Mutating a minibinder against a probable nicotinate-nucleotide adenylyltransferase

The target is a probable nicotinate-nucleotide adenylyltransferase from an Omnitrophica bacterium.

Target sequence: MKRIGILGGTFNPIHIGHLMIAQAVLEKFNLDKVVFVPACLPPHKSGRGLIAAEHRLRMVRLAVRGNRHLEVSSFEIAKGGKSYSVDTVRYFRRRYPGTKLFFIIGSDHIVKLHTWRDIREVVKMASFVAVYRPGFKTIRSKIRVKSMIIPGVHTSSSDIRRRLVAGKTVKHLIPENVLRYIRKHKLYRLNKT

Starting binder sequence: MEIKNVNMYVTPAPDKPGYVNVILRIIYDGKFKFEVFQMSQKEHKKFEKEFKKFRKKYFPGYL

Predicted complex (target, then binder):
């Protein structure tokens, strides 16, 4: 039976922390692959600092290139609109019949997980995996969640965007090919009005 | 198994003041692995200089 991880995110941009999460979950849960799923529009964000979905998709593809266990799905971008986990999990259930699905989330989502759209249906289709930073205590949830800690994951896309706007280096936080893409397409620069 | 490239990344270590998490991404044909080391900021500066020399010597085509 194949075992597939689903790693959703805005990826604005993708960074080394995302790749470390994917690799750690692959190993911990003996997954055959992890599929990155870039969001079209995150449900609760204003869109400020959000570059076009096509750029985010391209950068994710660059970041995972050369790893046969990492894939990228354009499902949420092609679907359009706000991205809900139930829609993504239903798509993967149809796409990969007879597989065990693992839905990977940051630990910050655990407190509100019970409020997610159609959450009772989602838990029948996929196992949730919560990823913690070192030193954080596990959070109790009404929804069954598997837990793991990823050492060295102290990066954020918002910090990377602030550094890029300020002209500061981000070489230590993102893959080289993603940084080249950002520079080539002049992404995350101040508005030149 | 042949190593094709190695990249170094650095993130904060908020659990240990004065330290950083140094992350090596080791790239093989068809996969990559991560190794994480915690070292002082002073040790990291020294390590970074040696890593740049090493990478330039063994992987010059990956800049």
């Amino acid at each position: 039976m194949k075992r597939i991880g689903i790693l959703g995110g805005t990826f604005n941009p993708i960074h080394i922390g995302h790749l470390m999460i994917a690799q750690a979950v692959l190993e911990k849960f003996n997954l055959d692959k992890v599929v990155f799923v870039p969001a079209c529009l995150p449900p609760h964000k204003s869109g400020r600092g959000l570059i076009a979905a096509e750029h985010r998709l391209r950068m994710v593809r660059l970041a995972v290139r050369g790893n046969r266990h990492l894939e990228v799905s354009s499902f949420e971008i092609a679907k359009g609109g706000k991205s809900y986990s139930v829609d993504t999990v239903r798509y993967f259930r149809r796409r990969y019949p007879g597989t065990k699905l693992f839905f990977i989330i940051g630990s910050d989502h655990i407190v509100k997980l019970h409020t997610w759209r159609d959450i009772r249906e989602v838990v029948k289709m996929a196992s949730f995996v919560a990823v913690y930073r070192p030193g954080f205590k596990t959070i109790r949830s009404k929804i069954r969640v598997k837990s793991m800690i990823i050492p060295g994951v102290h990066t954020s896309s918002s910090d990377i965007r602030r550094r890029l706007v300020a002209g500061k280096t981000v070489k230590h936080l993102i893959p080289e090919n993603v940084l080249r893409y950002i520079r080539k397409h002049k992404l995350y620069r101040l508005n030149k009005t | 198994m042949e190593i094709k490239n190695v990249n170094m990344y650095v993130t904060p270590a908020p659990d240990k003041p004065g330290y950083v998490n140094v992350i090596l991404r080791i790239i093989y044909d068809g996969k990559f692995k991560f190794e994480v080391f915690q070292m002082s900021q002073k040790e990291h500066k020294k390590f970074e200089k040696e890593f740049k020399k090493f990478r330039k010597k063994y992987f010059p085509g990956y800049l």

All structures and binding outcomes here are computed predictions, not measurements.

1. Does Y9F+F32K leave the predicted affinity of the starting binder, the initial reference, intact? Result: No, predicted affinity drops sharply. In the reference, binder Tyr9 on the first strand lies against target Ile16, His172, Leu173, Ile174 and Pro175, while binder Phe32 on the third strand meets target Asn67 and Leu70. The mutant cannot be placed reliably on the target. Losing the tyrosine hydroxyl or bringing a charge beside a leucine could each be responsible.

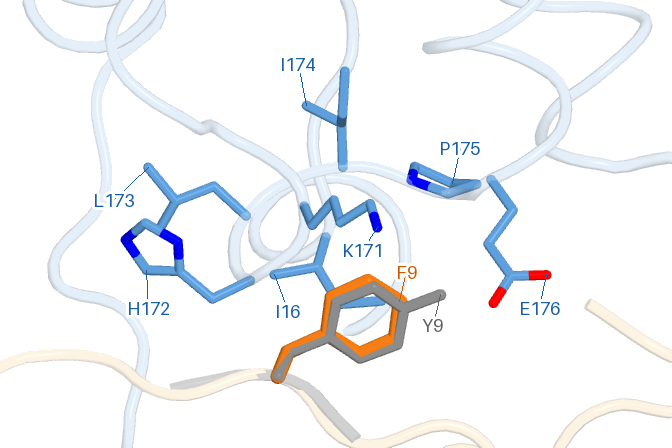
Y9F overlaid on the reference pose near target Ile16 and Lys171 to Glu176, with the old side chain gray, the new one orange and target residues blue. Here and below, any dashes link polar atoms that lie close in one sampled model; the text goes by what most predictions agree on, which may be fewer bonds.

2. Does T11S+I23T make the binder stick better in the model? Result: No, it makes predicted binding worse. Binder Thr11 hydrogen-bonds to the backbone of target Gly152, which serine only grazes. On the second strand, binder Thr23 still meets target Met20 but offers less nonpolar surface than isoleucine. Binder Pro12 also loses target His154, and a new contact between binder Phe32 and target Val64 apparently does not compensate.

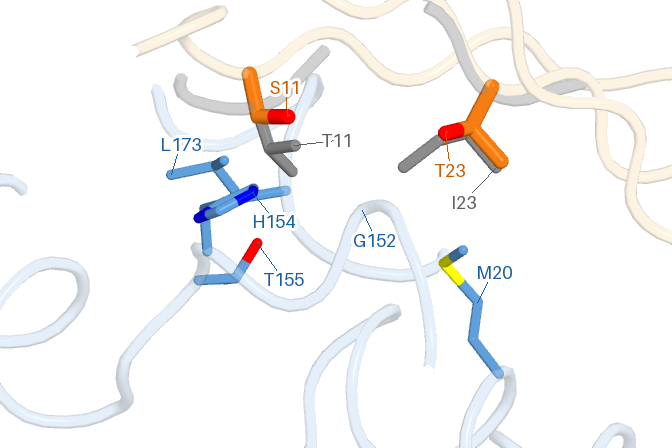
T11S+I23T with target Met20, Gly152 and His154.

3. How does R55N stack up against the reference on predicted binding? Result: Roughly level. Arg55, on the binder's helix, forms a salt bridge with target Glu176, whereas the shorter, neutral asparagine makes no lasting contact. The bridge seems to contribute little, as is common when water competes for charged groups. The mutation is not kept.

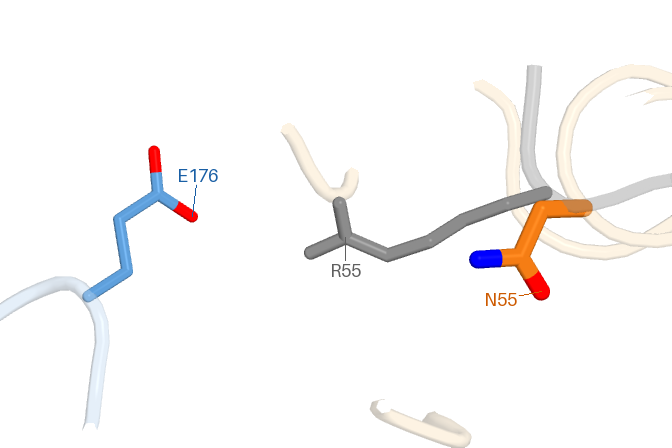
R55N with target Glu176.

4. If the binder carried Y9F+F32I, would its predicted binding get stronger? Result: No, it is predicted to weaken greatly. No dependable bound arrangement emerges, even though isoleucine keeps binder position 32 nonpolar beside target Leu70. Lysine's charge is therefore unlikely to be the whole explanation for design 1. Both designs remove the binder's Tyr9 hydroxyl and Phe32 ring, so the two losses cannot be separated.

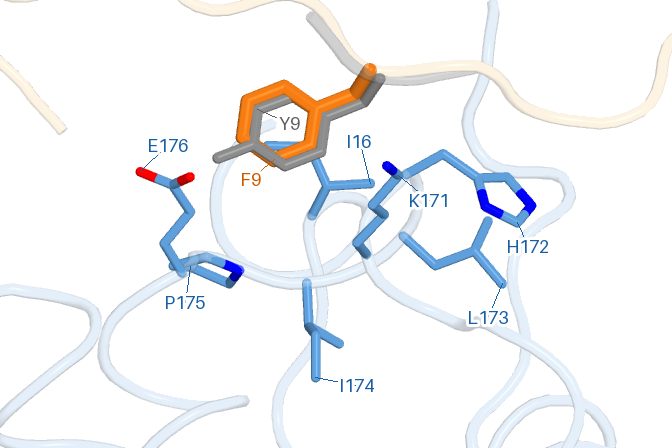
Y9F with target Ile16 and Lys171 to Glu176.

5. Might Y9L+N21Q be expected to bind more poorly? Result: Yes, much poorer binding is expected. Leucine lacks the broad ring that binder Tyr9 lays against target Ile16 and His172 to Pro175. Glutamine lengthens binder Asn21, a second-strand residue already touching target Gly152. Lost packing or crowding may be the cause, but the modelled complex is too uncertain to tell.

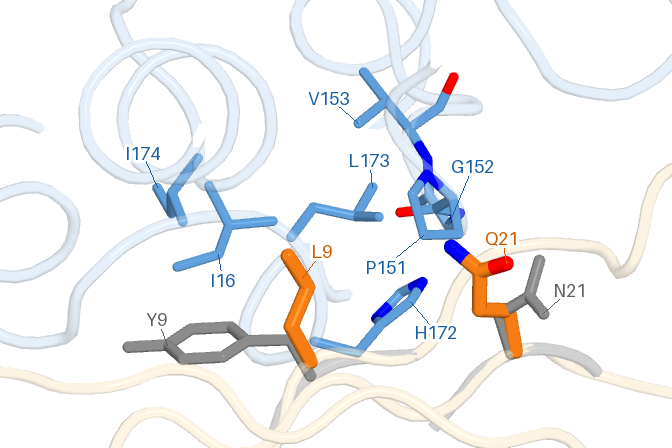
Y9L+N21Q overlaid on the reference pose near target Ile16, Gly152 and His172 to Ile174.

6. Is predicted affinity preserved with N21D+F32L? Result: No, it falls steeply in the prediction, and the binder has no convincing placement. Aspartate brings a negative charge near target Gly152, and leucine removes the flat ring beside target Asn67 and Leu70. Either could be harmful, and keeping binder Tyr9 is not enough to offset the pair.

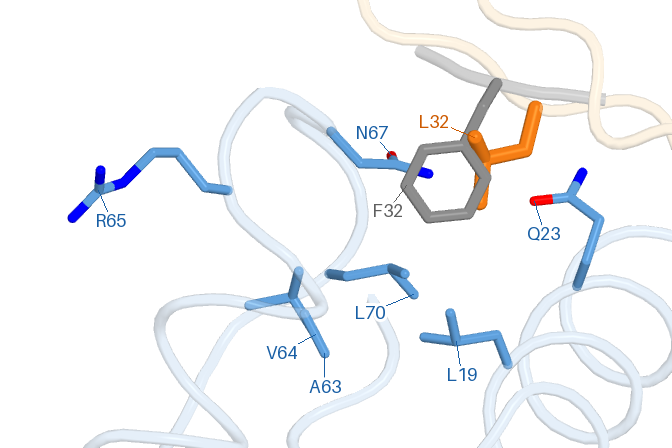
F32L with target Leu19, Gln23, Val64, Asn67 and Leu70.

7. Does Y9Q+Y28K give the binder a better modelled grip? Result: No, predicted binding is far worse, with no trustworthy complex. Binder Tyr28, on the second strand, only brushes target Gly66, while binder Tyr9 is packed against largely nonpolar neighbours. A flexible, polar glutamine at position 9 is thus the likelier culprit, though the pair does not isolate it.

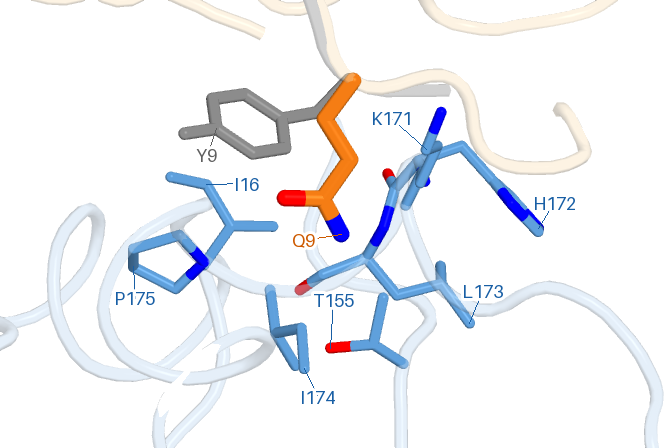
Y9Q overlaid on the reference pose near target Ile16 and Lys171 to Pro175.

8. Where does M8L+D15E stand against the reference on predicted binding? Result: Ahead of it. Binder position 8, on the first strand, has no persistent target contact as methionine or leucine. In a binder loop, Glu15 reaches target Pro134, which the shorter aspartate does not, and binder Phe32 gains contact with target Leu19. The extra reach may help, as may an indirect effect of Leu8. This design becomes the reference.

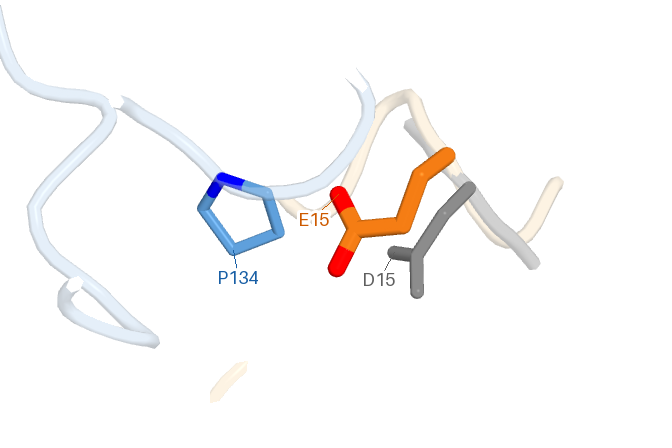
D15E with target Pro134.

9. Would V10P+F34Y strengthen predicted binding? Result: No, it is predicted to weaken greatly, and the binder's position becomes uncertain. Binder Val10 shares a backbone hydrogen bond with target His172, a pairing that proline, with its constrained ring and missing amide hydrogen, could disrupt. Binder Phe34, on the third strand, rests on Ile16, Leu19, Met20 and Gln23 of a target helix, a mostly nonpolar patch that may not accommodate tyrosine's hydroxyl.

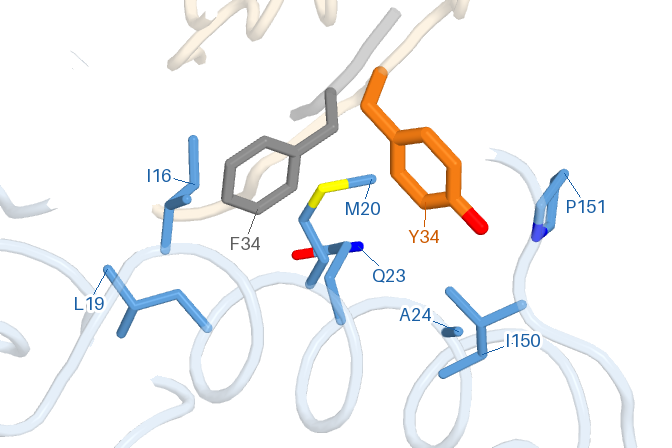
F34Y with target Ile16, Leu19, Met20 and Gln23.

10. Should poorer binding be expected from E15R? Result: Yes, far poorer binding is expected. Binder Glu15 touches target Pro134, but with arginine the model finds no reliable way to dock the binder. The reversed charge or added bulk may suit this target loop badly, perhaps because target Arg133 is nearby.

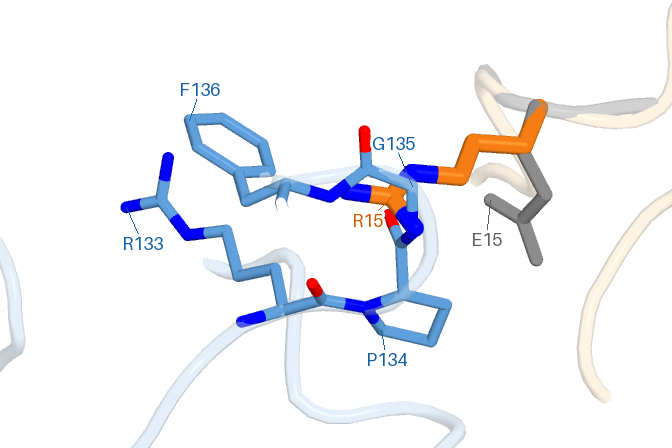
E15R overlaid on the reference pose near target Arg133, Pro134, Gly135 and Phe136.

11. Does H44L leave predicted affinity unchanged? Result: No, predicted affinity actually increases. Neither residue at this position on the binder's helix holds a target contact. Elsewhere, binder Phe32 gains a backbone hydrogen bond to target Gln23 and packing against target Val64. Binder Glu15 loosens from target Pro134, and binder Arg25 and Gly30 each lose a hydrogen bond, to target Ala63 and Arg68 respectively. These mixed changes do not explain the gain, although leucine may stabilize the helix. H44L joins the reference.

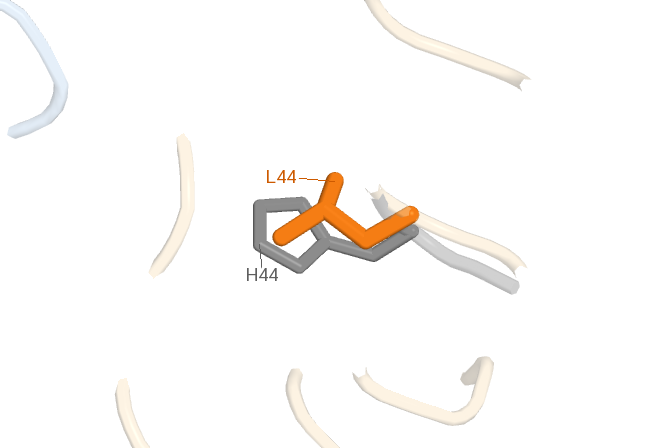
H44L, with no target residue close enough to be drawn.

12. Is Y9W+G30N predicted to make the binder stick better? Result: No, predicted binding is much worse. Binder Trp9 hydrogen-bonds to the backbone of target Lys171 and Ile174 but gives up packing against Ile174 and Pro175. Binder loop residue Asn30 keeps glycine's backbone bond to target Arg68 and adds packing there. Meanwhile, binder Val10 loses target His172, backbone bond included, and binder Pro12 loses target His154. The larger ring may push the first strand out of place.

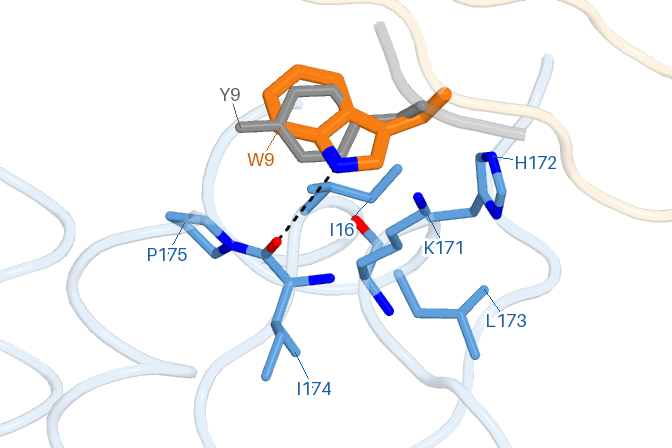
Y9W with target Ile16 and Lys171 to Pro175.

13. How does F34H compare with the reference on predicted binding? Result: Far behind it. Binder Phe34 covers target Ile16, Leu19, Met20 and Gln23, and histidine here leaves no credible bound structure. Because this mutation stands alone, it points directly to position 34: a smaller, more polar ring appears to be a poor match for this greasy surface.

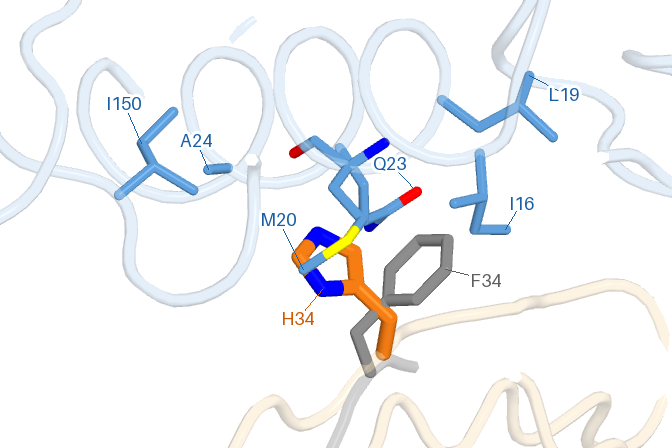
F34H overlaid on the reference pose near target Ile16, Leu19, Met20 and Gln23.

14. If the binder carried F32W+Y62V, would modelled binding get stronger? Result: Yes, it is predicted to strengthen. Binder Trp32 retains packing against target Leu19, Val64, Asn67 and Leu70 and the backbone bond to Gln23, though packing against Gln23 and Gly66 lapses. Near the binder's end, Val62 drops tyrosine's faint contact with target Glu176. Binder Glu48 gains a hydrogen bond to target His172, while the binder's Arg55 salt bridge disappears. Tryptophan may fill its site better, but neither mutation is tested alone. Both enter the reference.

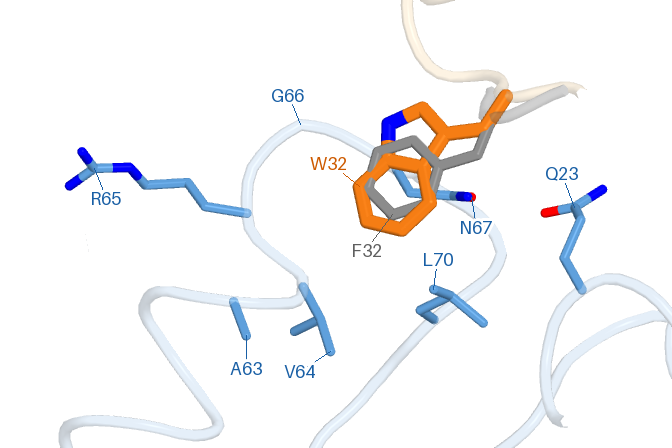
F32W with target Gln23, Val64, Asn67 and Leu70.

15. Might E15D+G30P be expected to bind more poorly? Result: Yes, poorer binding is expected. Shortening binder Glu15 removes its light contacts with target Pro134 and His154. Binder Pro30 keeps the backbone bond to target Arg68 and adds packing, but neighbouring binder Asp29 loses its own backbone bond to that arginine. Proline may distort the loop, and the shorter side chain at position 15 may also contribute.

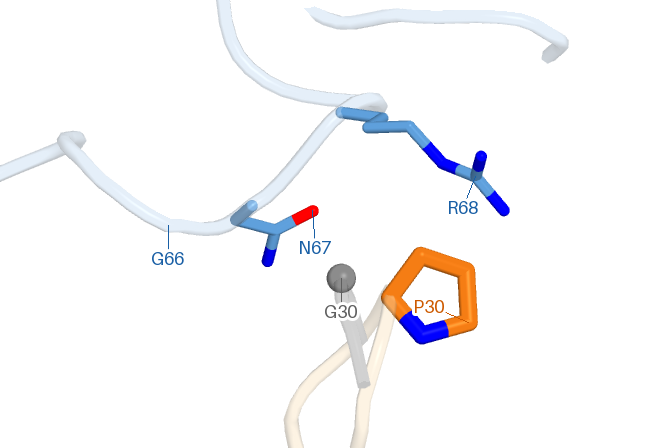
G30P with target Gly66, Asn67 and Arg68.

16. Does W32L+F34W leave predicted affinity intact? Result: No, predicted affinity drops sharply. Binder Leu32 touches only target Gln23, abandoning Leu19, Val64, Asn67 and Leu70. Binder Trp34 keeps target Met20 and Gln23 but loses Ile16 and Leu19. Binder Tyr9 also slips off target Ile174 and Pro175, and binder Asp29 loses its bond to target Arg68. Each aromatic site seems to need its own shape, so bulk cannot simply be moved between them.

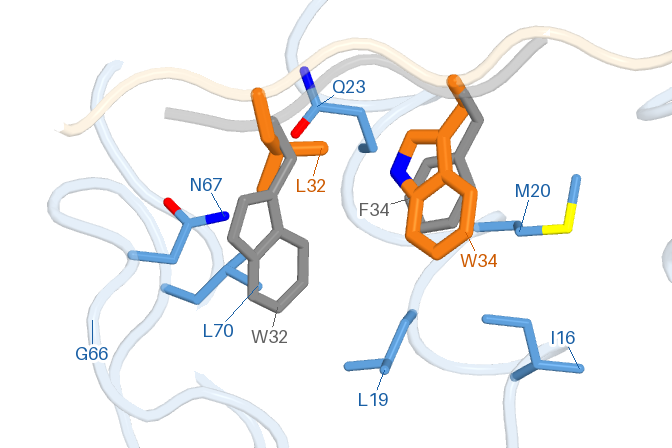
W32L+F34W with target Ile16, Leu19, Met20, Gln23, Asn67 and Leu70.

17. Does E15M+V36D improve the binder's predicted hold? Result: No, predicted binding is far worse. Binder Met15 loses glutamate's glancing contacts. On the third strand, binder Asp36 still meets target Pro151, as valine does, and binder Thr11 gains target Thr155. The contacts alone do not explain so large a drop. One possibility is the cost of stripping water from a carboxylate beside a nonpolar proline ring.

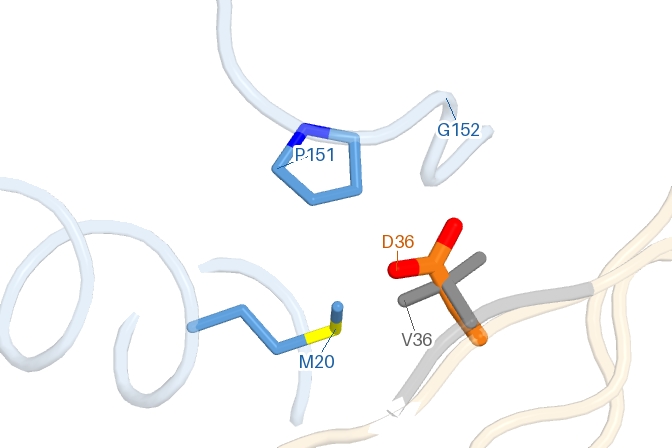
V36D with target Met20, Pro151 and Gly152.

18. How does L63M stack up against the reference on predicted binding? Result: Roughly level. The binder's terminal Leu63 skims target Arg180, whereas methionine rests against target Glu176. Exchanging nonpolar side chains at a probably mobile chain end seems to matter little, and the reference is unchanged.

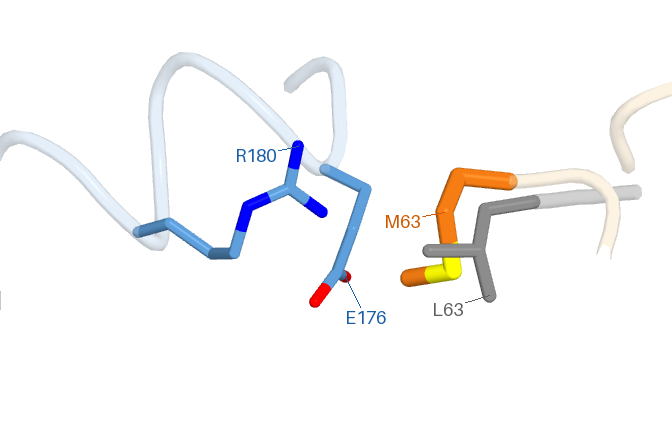
L63M with target Glu176 and Arg180.

The best overall is design 14, which carries M8L+D15E+F32W+H44L+Y62V and is predicted to bind far better than the starting binder, with a confidently modelled interface.

Final binder sequence: MEIKNVNLYVTPAPEKPGYVNVILRIIYDGKWKFEVFQMSQKELKKFEKEFKKFRKKYFPGVL

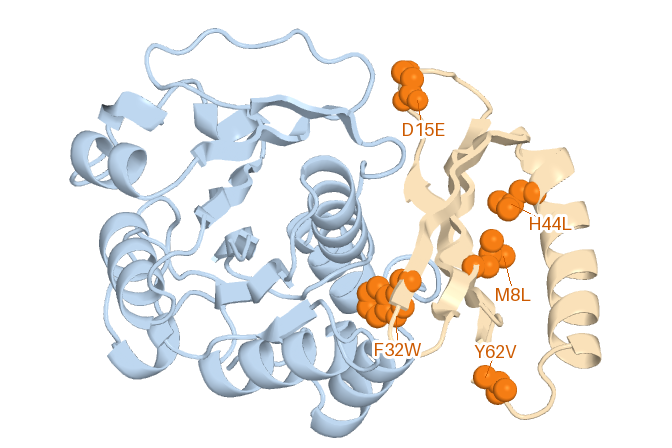
The whole final complex, with the target pale blue, the binder pale orange and side chains that differ from the start as orange spheres.

What does this target want from a binder? The predictions favor three aromatic binder residues: Tyr9 against target Ile16 and His172 to Pro175, Phe34 against target Ile16, Leu19, Met20 and Gln23, and Trp32 against target Leu19, Val64, Asn67 and Leu70. Phenylalanine also serves at position 32. The evidence is most direct for Phe34, since positions 9 and 32 change only alongside other mutations.

Around these rings, the favored design has hydrogen bonds from binder Val10 and Glu48 to target His172, binder Thr11 to target Gly152, and the backbone of binder Asp29 and Gly30 to target Arg68. It also keeps a neutral Asn21, nonpolar Ile23 and Val36, glutamate at position 15 and, away from the interface, Leu44. The binder's Arg55 salt bridge appears dispensable.

The predictions argue against histidine at binder position 34 and arginine at 15. With less certainty, because the mutations come in pairs, they disfavor replacing Tyr9, removing the ring at 32, enlarging the ring at 34, putting aspartate at 21 or 36, and introducing proline at 10 or 30.